The surface that the binder covers on bacterial glutamyl-tRNA amidotransferase is almost entirely helical. It presents a methionine, a phenylalanine and a few other nonpolar side chains among many polar and charged ones.

Target sequence: MNDRVPLVGRIQQDLTAAMKARDADRTSALRMAKAALVNREIEKKGPLDDAETARVLQGLVRQREDSVFQFRKANRPELVQKEEKEIALLKSYLPAEASAADIDAAVERAVAETGASSPRDMGKAMKAAMAVLEAQGKPADGRKLSDAMRKRLGA

The starting design is a minibinder of 64 residues: MTPKEIYEAYKPKFKESFREEKKKGVEDADAVRQKVMAGFGFDLGLYVKLRSSLVKLLAEVLME

All the structures and effects on binding described here come from computation rather than experiment. Each step makes several replacements together in the template, meaning the best design so far, and is judged against it. Replacements are always in the binder, and target residues are identified as such.

Step 1 makes Y47G/V55R/A59L, and computed binding goes down sharply. In the template, these helix 3 residues reach both nonpolar patches of the target: Y47 rests on target M32, V55 on target S67 and Q70, and A59 on target Q70 and F71. The variant has no reliable placement, so its contacts are unknown. Losing a ring at one patch and adding bulk at the other could both contribute.

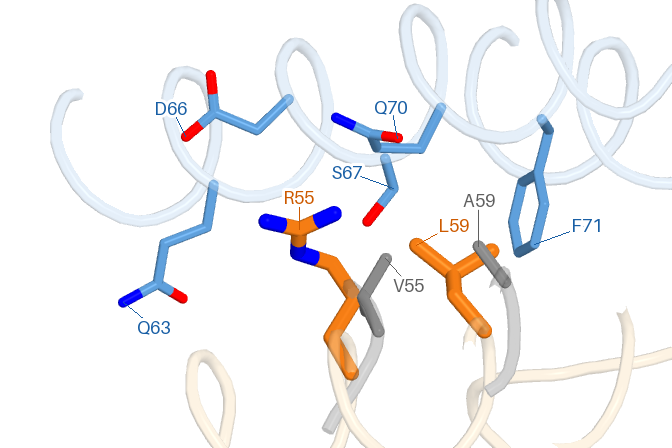
V55R/A59L beside target S67, Q70 and F71, with old side chains in gray, new ones in orange and target residues in blue. In every panel, a dashed line is a polar contact in that particular model; the text follows the consensus of the predictions, so the two can differ.

Step 2, R33K/L44R/L62R, is predicted to be very damaging, and no dependable complex emerges. Originally, R33 forms a salt bridge with target E83, L44 lies against target R31, M32 and A35, and L62 meets target F71. Arginine at 44 would bring positive charge toward target R31, while arginine at 62 would replace a nonpolar partner of the aromatic ring.

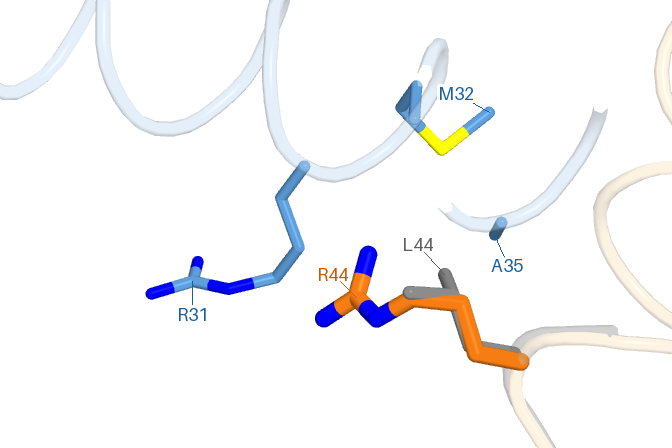
L44R laid onto the template's pose, near target R31, M32 and A35.

With D28E/L44T/S52A, step 3 underperforms in silico. E28 keeps the salt bridge to target K82 but also approaches the like charge of target D25. T44 only grazes target M32 and A35, where leucine fits closely, and A52 gives up a faint contact with target Q63. Thinner packing and charge repulsion are both plausible costs.

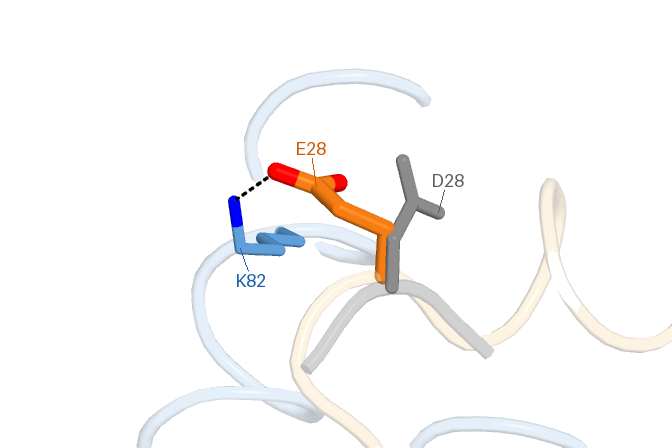
D28E next to target K82.

Step 4 introduces L44Y/Y47N/V55Y, which is predicted to impair binding severely. The template's L44 and Y47 both lean on target M32, and V55 sits against target S67 and Q70. The variant cannot be positioned with confidence. One inference is that the new rings are hard to accommodate, while the small, polar asparagine covers methionine poorly.

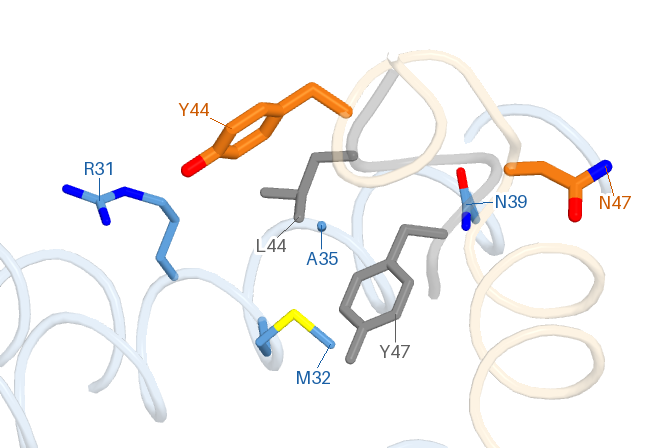
L44Y/Y47N superimposed on the template's pose, with target R31, M32, A35 and N39.

A29G/R51E/L62V, in step 5, is predicted to be very harmful. Beforehand, A29 touches target F71 and L79, L62 also touches target F71, and R51 pairs with target E83 despite lying close to target R64. No trustworthy pose remains. The smaller side chains may leave the phenylalanine less covered, and glutamate cannot supply the positive half of the salt bridge.

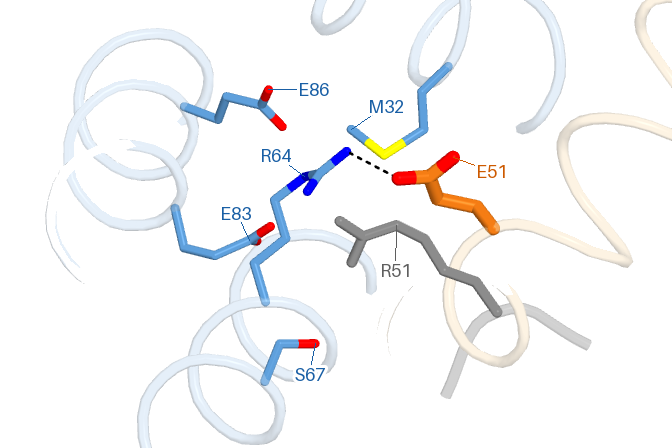
R51E among target M32, R64, S67, E83 and E86.

Step 6 brings V26Y/V55S/K56N and is predicted to be tolerated, with no clear change. Y26 retains the backbone hydrogen bond to target R76 and adds packing against target L79. S55 trades valine's packing for a hydrogen bond to target S67, while N56 largely withdraws from target Q70. Elsewhere, binder D30 reaches target M32 and binder L62 reaches target R76. Gains and losses may cancel, and the template stays as it is.

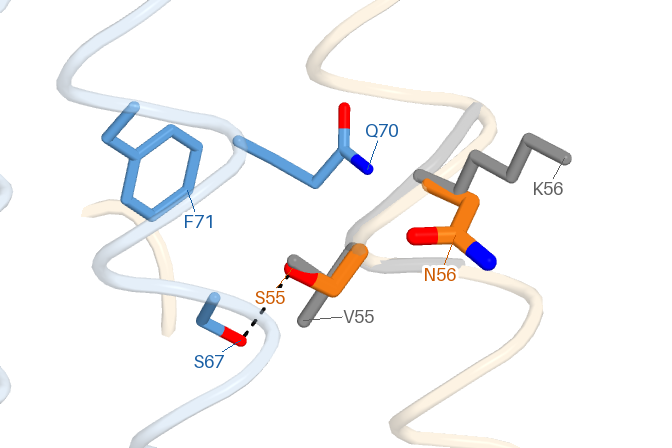
V55S/K56N facing target S67, Q70 and F71.

After T2D/A29P/K49Y in step 7, computed binding is about level. Position 2 has no stable target contact in either form. P29 keeps alanine's contacts with target F71 and L79, suggesting that a compact nonpolar residue serves there. Y49 stays on target N39 and adds a hydrogen bond to target E43, but binder V26 loses its bond to target R76. These replacements are not carried forward.

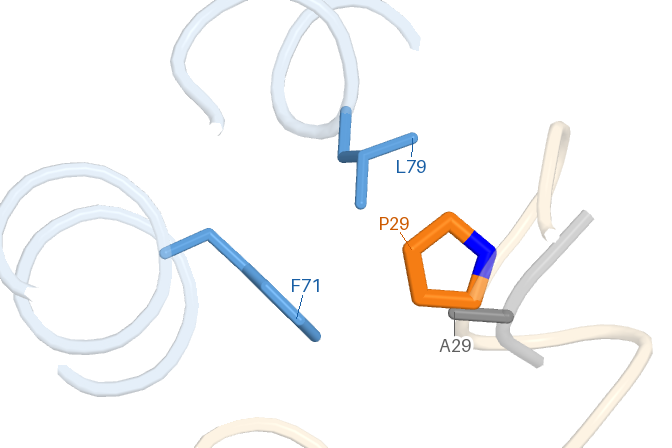
A29P beside target F71 and L79.

Step 8, L44P/S52T/M63R, is predicted to impair binding. Of leucine's contacts, P44 retains only a light touch on target A35, and T52 merely brushes target Q63 and D66. R63 lies on target K73 and A74 as methionine does, but now sets a positive charge beside the lysine. Either that repulsion or the lost packing at 44 could explain the decline.

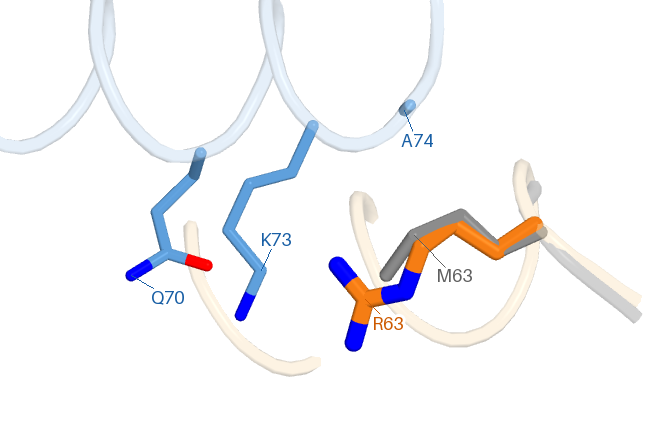
M63R with target Q70, K73 and A74.

The step 9 variant, D28Y/R51V/A59Q, underperforms badly in silico. It removes the charges that pair D28 with target K82 and R51 with target E83, and enlarges the alanine facing target Q70 and F71. Without a credible model of the complex, lost salt bridges and crowding both remain possible causes.

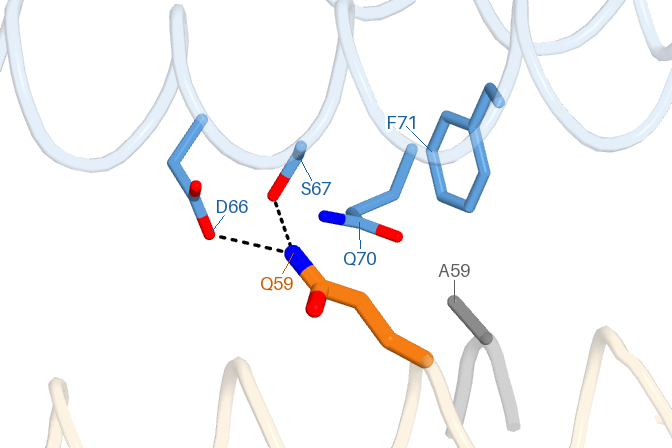
A59Q near target D66, S67, Q70 and F71.

Step 10 combines V26A/K49N/R51V, and computed binding goes down steeply, leaving the pose uncertain. In the template, V26 bonds to target R76 through its backbone, which alanine could also do, and K49 rests on target N39. Both positions accept tyrosine in earlier steps. Suspicion therefore leans toward losing the bridge from R51 to target E83, although that replacement is not isolated.

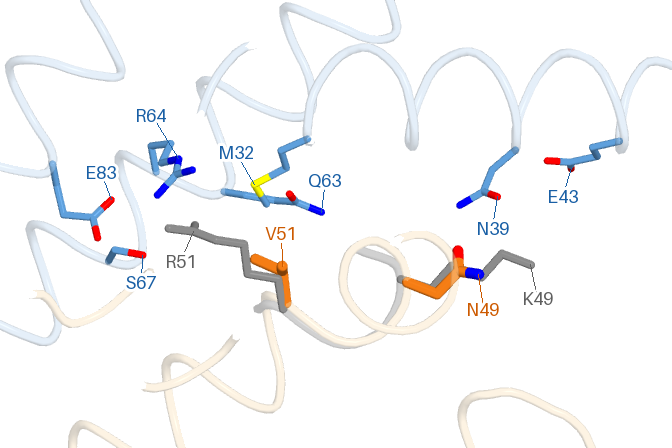
R51V/K49N with target N39, E43, R64 and E83.

In step 11, L44S/V55Y/A59W is predicted to be highly damaging. Serine offers little of the surface that L44 lays against target R31, M32 and A35. V55 and A59, one helical turn apart, both touch target Q70, and two aromatic rings there might hold the helices apart. The variant gives no reliable structure with which to check this.

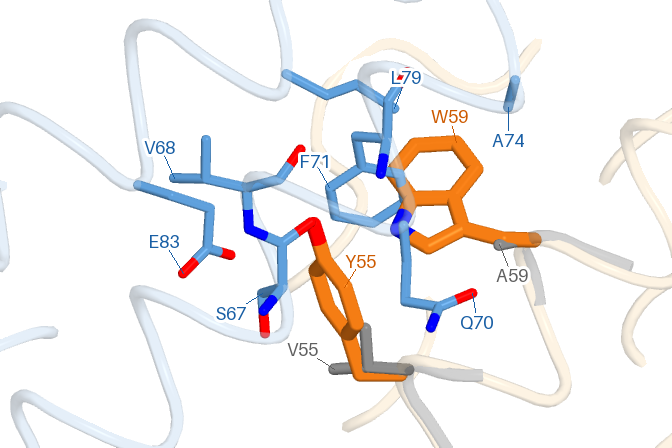
A59W/V55Y overlaid on the template's pose, near target S67, Q70, F71 and A74.

Step 12 makes A29K/D30E/K56M and strongly underperforms in silico. The template's A29 nestles against target F71 and L79, D30 skims target S28 and M32, and K56 lies along target Q70. The new contacts cannot be assigned, but a long, charged lysine seems a poor match for the nonpolar site of A29.

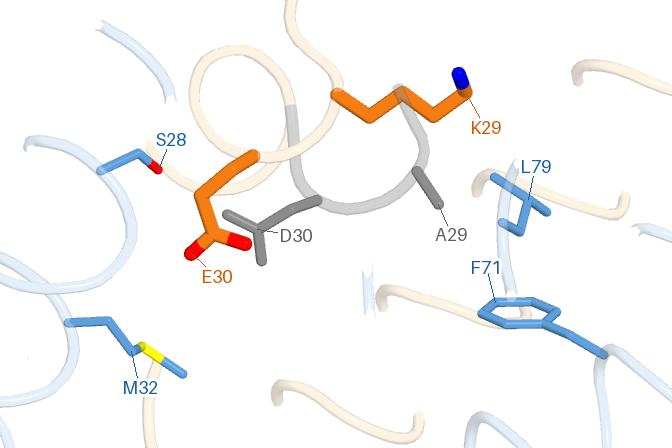
D30E/A29K beside target S28, M32, F71 and L79.

For G45Y/V48I/A59E, step 13, the predicted effect is very harmful, with no settled pose. Before the change, the backbone of G45 bonds to target N39, V48 fits against target M32, A35 and A36, and A59 meets target Q70 and F71. All three replacements add bulk. Leucine, glutamine, tryptophan and glutamate at 59 each accompany a large predicted loss, which suggests limited room, though none comes alone.

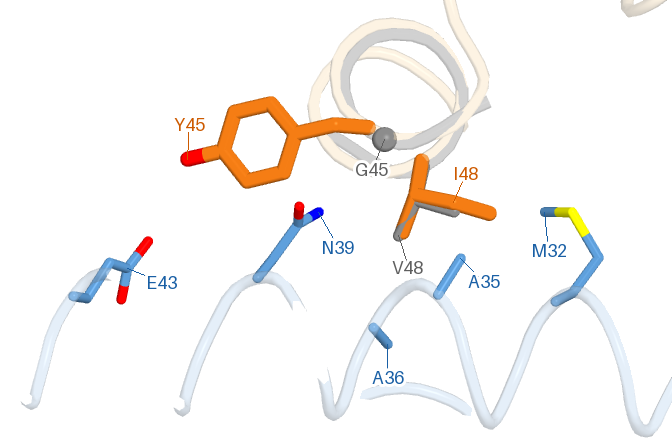
V48I/G45Y placed on the template's pose, with target M32, A35, A36 and N39.

Computed binding goes down with R51E/V55L/K56N in step 14. E51 loses the salt bridge to target E83 and makes only glancing contact with target M32, Q63 and R64. Reversing the charge thus yields no new bridge to the nearby arginine. L55 keeps target S67, but both it and N56 loosen their hold on target Q70. The result again fits a useful role for R51.

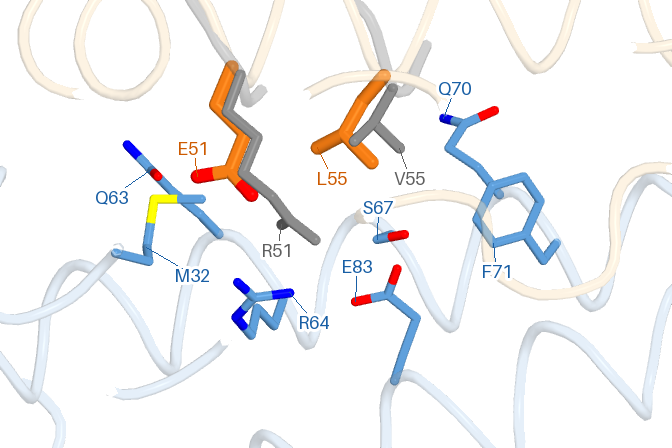
R51E/V55L among target R64, S67, Q70 and E83.

Step 15 introduces L44D/G45Y/L62W and is predicted to be harmful. Locally, the contacts look reasonable: D44 forms a salt bridge with target R31, Y45 keeps the backbone bond to target N39 while adding packing, and W62 shifts from target F71 to target R76 and L79. Elsewhere, however, binder V26, R33 and A59 lose their links to target R76, E83 and Q70, respectively. New contacts can apparently come at the expense of existing ones.

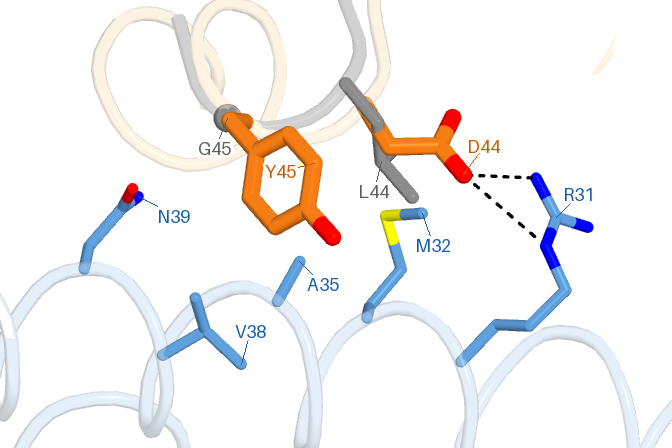
L44D/G45Y facing target R31, M32, A35, V38 and N39.

Step 16 introduces Y7F/Q34E/L44E and is predicted to be advantageous. Q34 only brushes target S28 and M32, whereas E34 forms a salt bridge with target R31. E44 bridges to the same arginine and retains leucine's packing on target R31 and A35, though not on target M32. Position 7 makes no lasting target contact. Charge pairing is the likely benefit, and glutamate's longer chain may preserve packing better than aspartate's, but the contributions cannot be separated. This variant becomes the template.

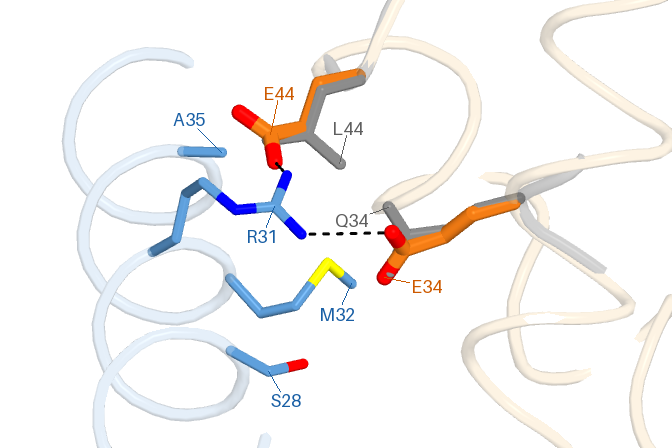
L44E/Q34E with target S28, R31, M32 and A35.

With R33M/F40R/L46I in step 17, computed binding goes up. M33 gives up arginine's salt bridge to target E83, and none of the three new residues steadily touches the target. Binder D30 gains a salt bridge with target R64 and packing on target M32, while binder A29, E44 and V48 each lose some packing. A small shift in seating may be responsible, but the contacts do not clearly explain the gain. All three replacements pass into the template.

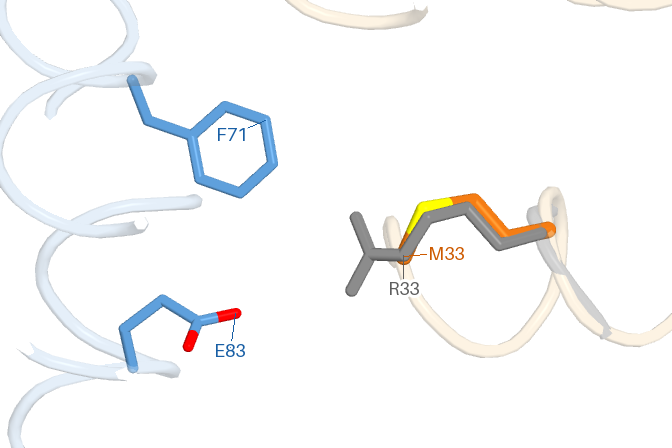
R33M near target F71 and E83.

Step 18, P12D/K15R/K23E, is predicted to be harmless but brings no clear benefit. All three positions lie in helix 1 and lack persistent target contacts before and after, which probably explains why changing their chemistry matters so little. The template is unchanged.

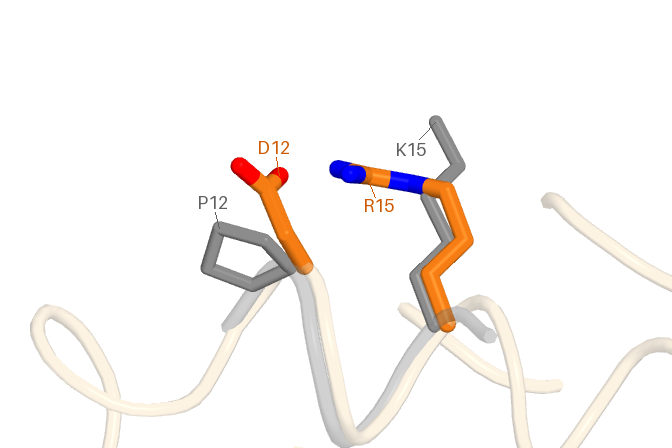
P12D/K15R, with no target residue close enough to be drawn.

V26I/E27D/E34R, in step 19, leaves computed binding about the same. I26 keeps the backbone bond to target R76, and position 27 still just grazes target L79. R34 loses the salt bridge and puts a like charge near target R31, yet lies against that residue and hydrogen bonds to target S28. Binder R51 and L62 also gain packing on target M32 and F71, respectively. The bridge from position 34 therefore seems replaceable. The variant is not adopted.

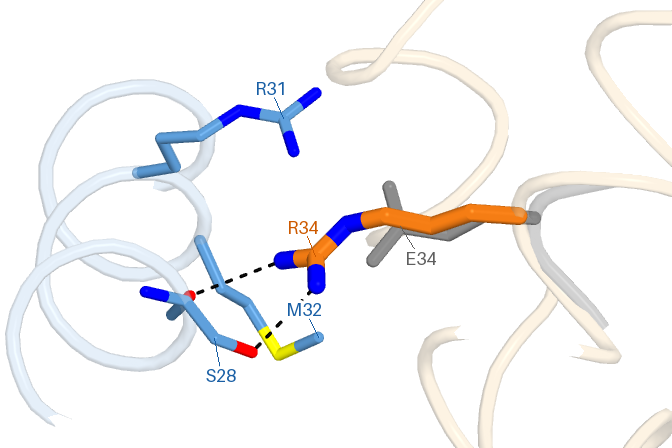
E34R beside target S28, R31 and M32.

The best design overall is that of step 17, carrying Y7F/R33M/Q34E/F40R/L44E/L46I. It far outperforms the starting design in silico, and its interface is modelled with confidence.

Final sequence: MTPKEIFEAYKPKFKESFREEKKKGVEDADAVMEKVMAGRGFDEGIYVKLRSSLVKLLAEVLME

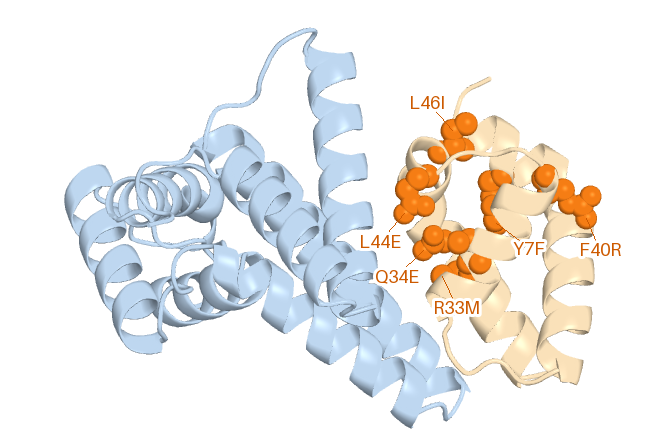
The whole final complex, with the target in pale blue, the binder in pale orange and side chains that differ from the start as orange spheres.

Against this target, the predictions favor a helix that covers both nonpolar patches, supported by charge pairs. Binder Y47 and V48 cover target M32, while binder A29, V55 and L58 gather around target F71. Compact side chains appear to suit that second region: alanine or proline at 29, valine or serine at 55, and alanine at 59. Binder L62 and M63 extend the packing to target R76, K73 and A74, and backbone hydrogen bonds join binder V26 and G45 to target R76 and N39.

The favored charges are glutamate at binder position 44 facing target R31, aspartates at 28 and 30 facing target K82 and R64, and arginine at 51 facing target E83. Position 34 accepts glutamate or arginine, and position 33 needs no salt bridge. Because replacements always come in groups, these preferences remain inferences. The predictions argue against enlarging binder A59, placing aromatic or long charged residues at 55, stripping the ring from Y47, removing the positive charge of R51, or exchanging leucine at 44 for a residue that neither packs well nor pairs with target R31.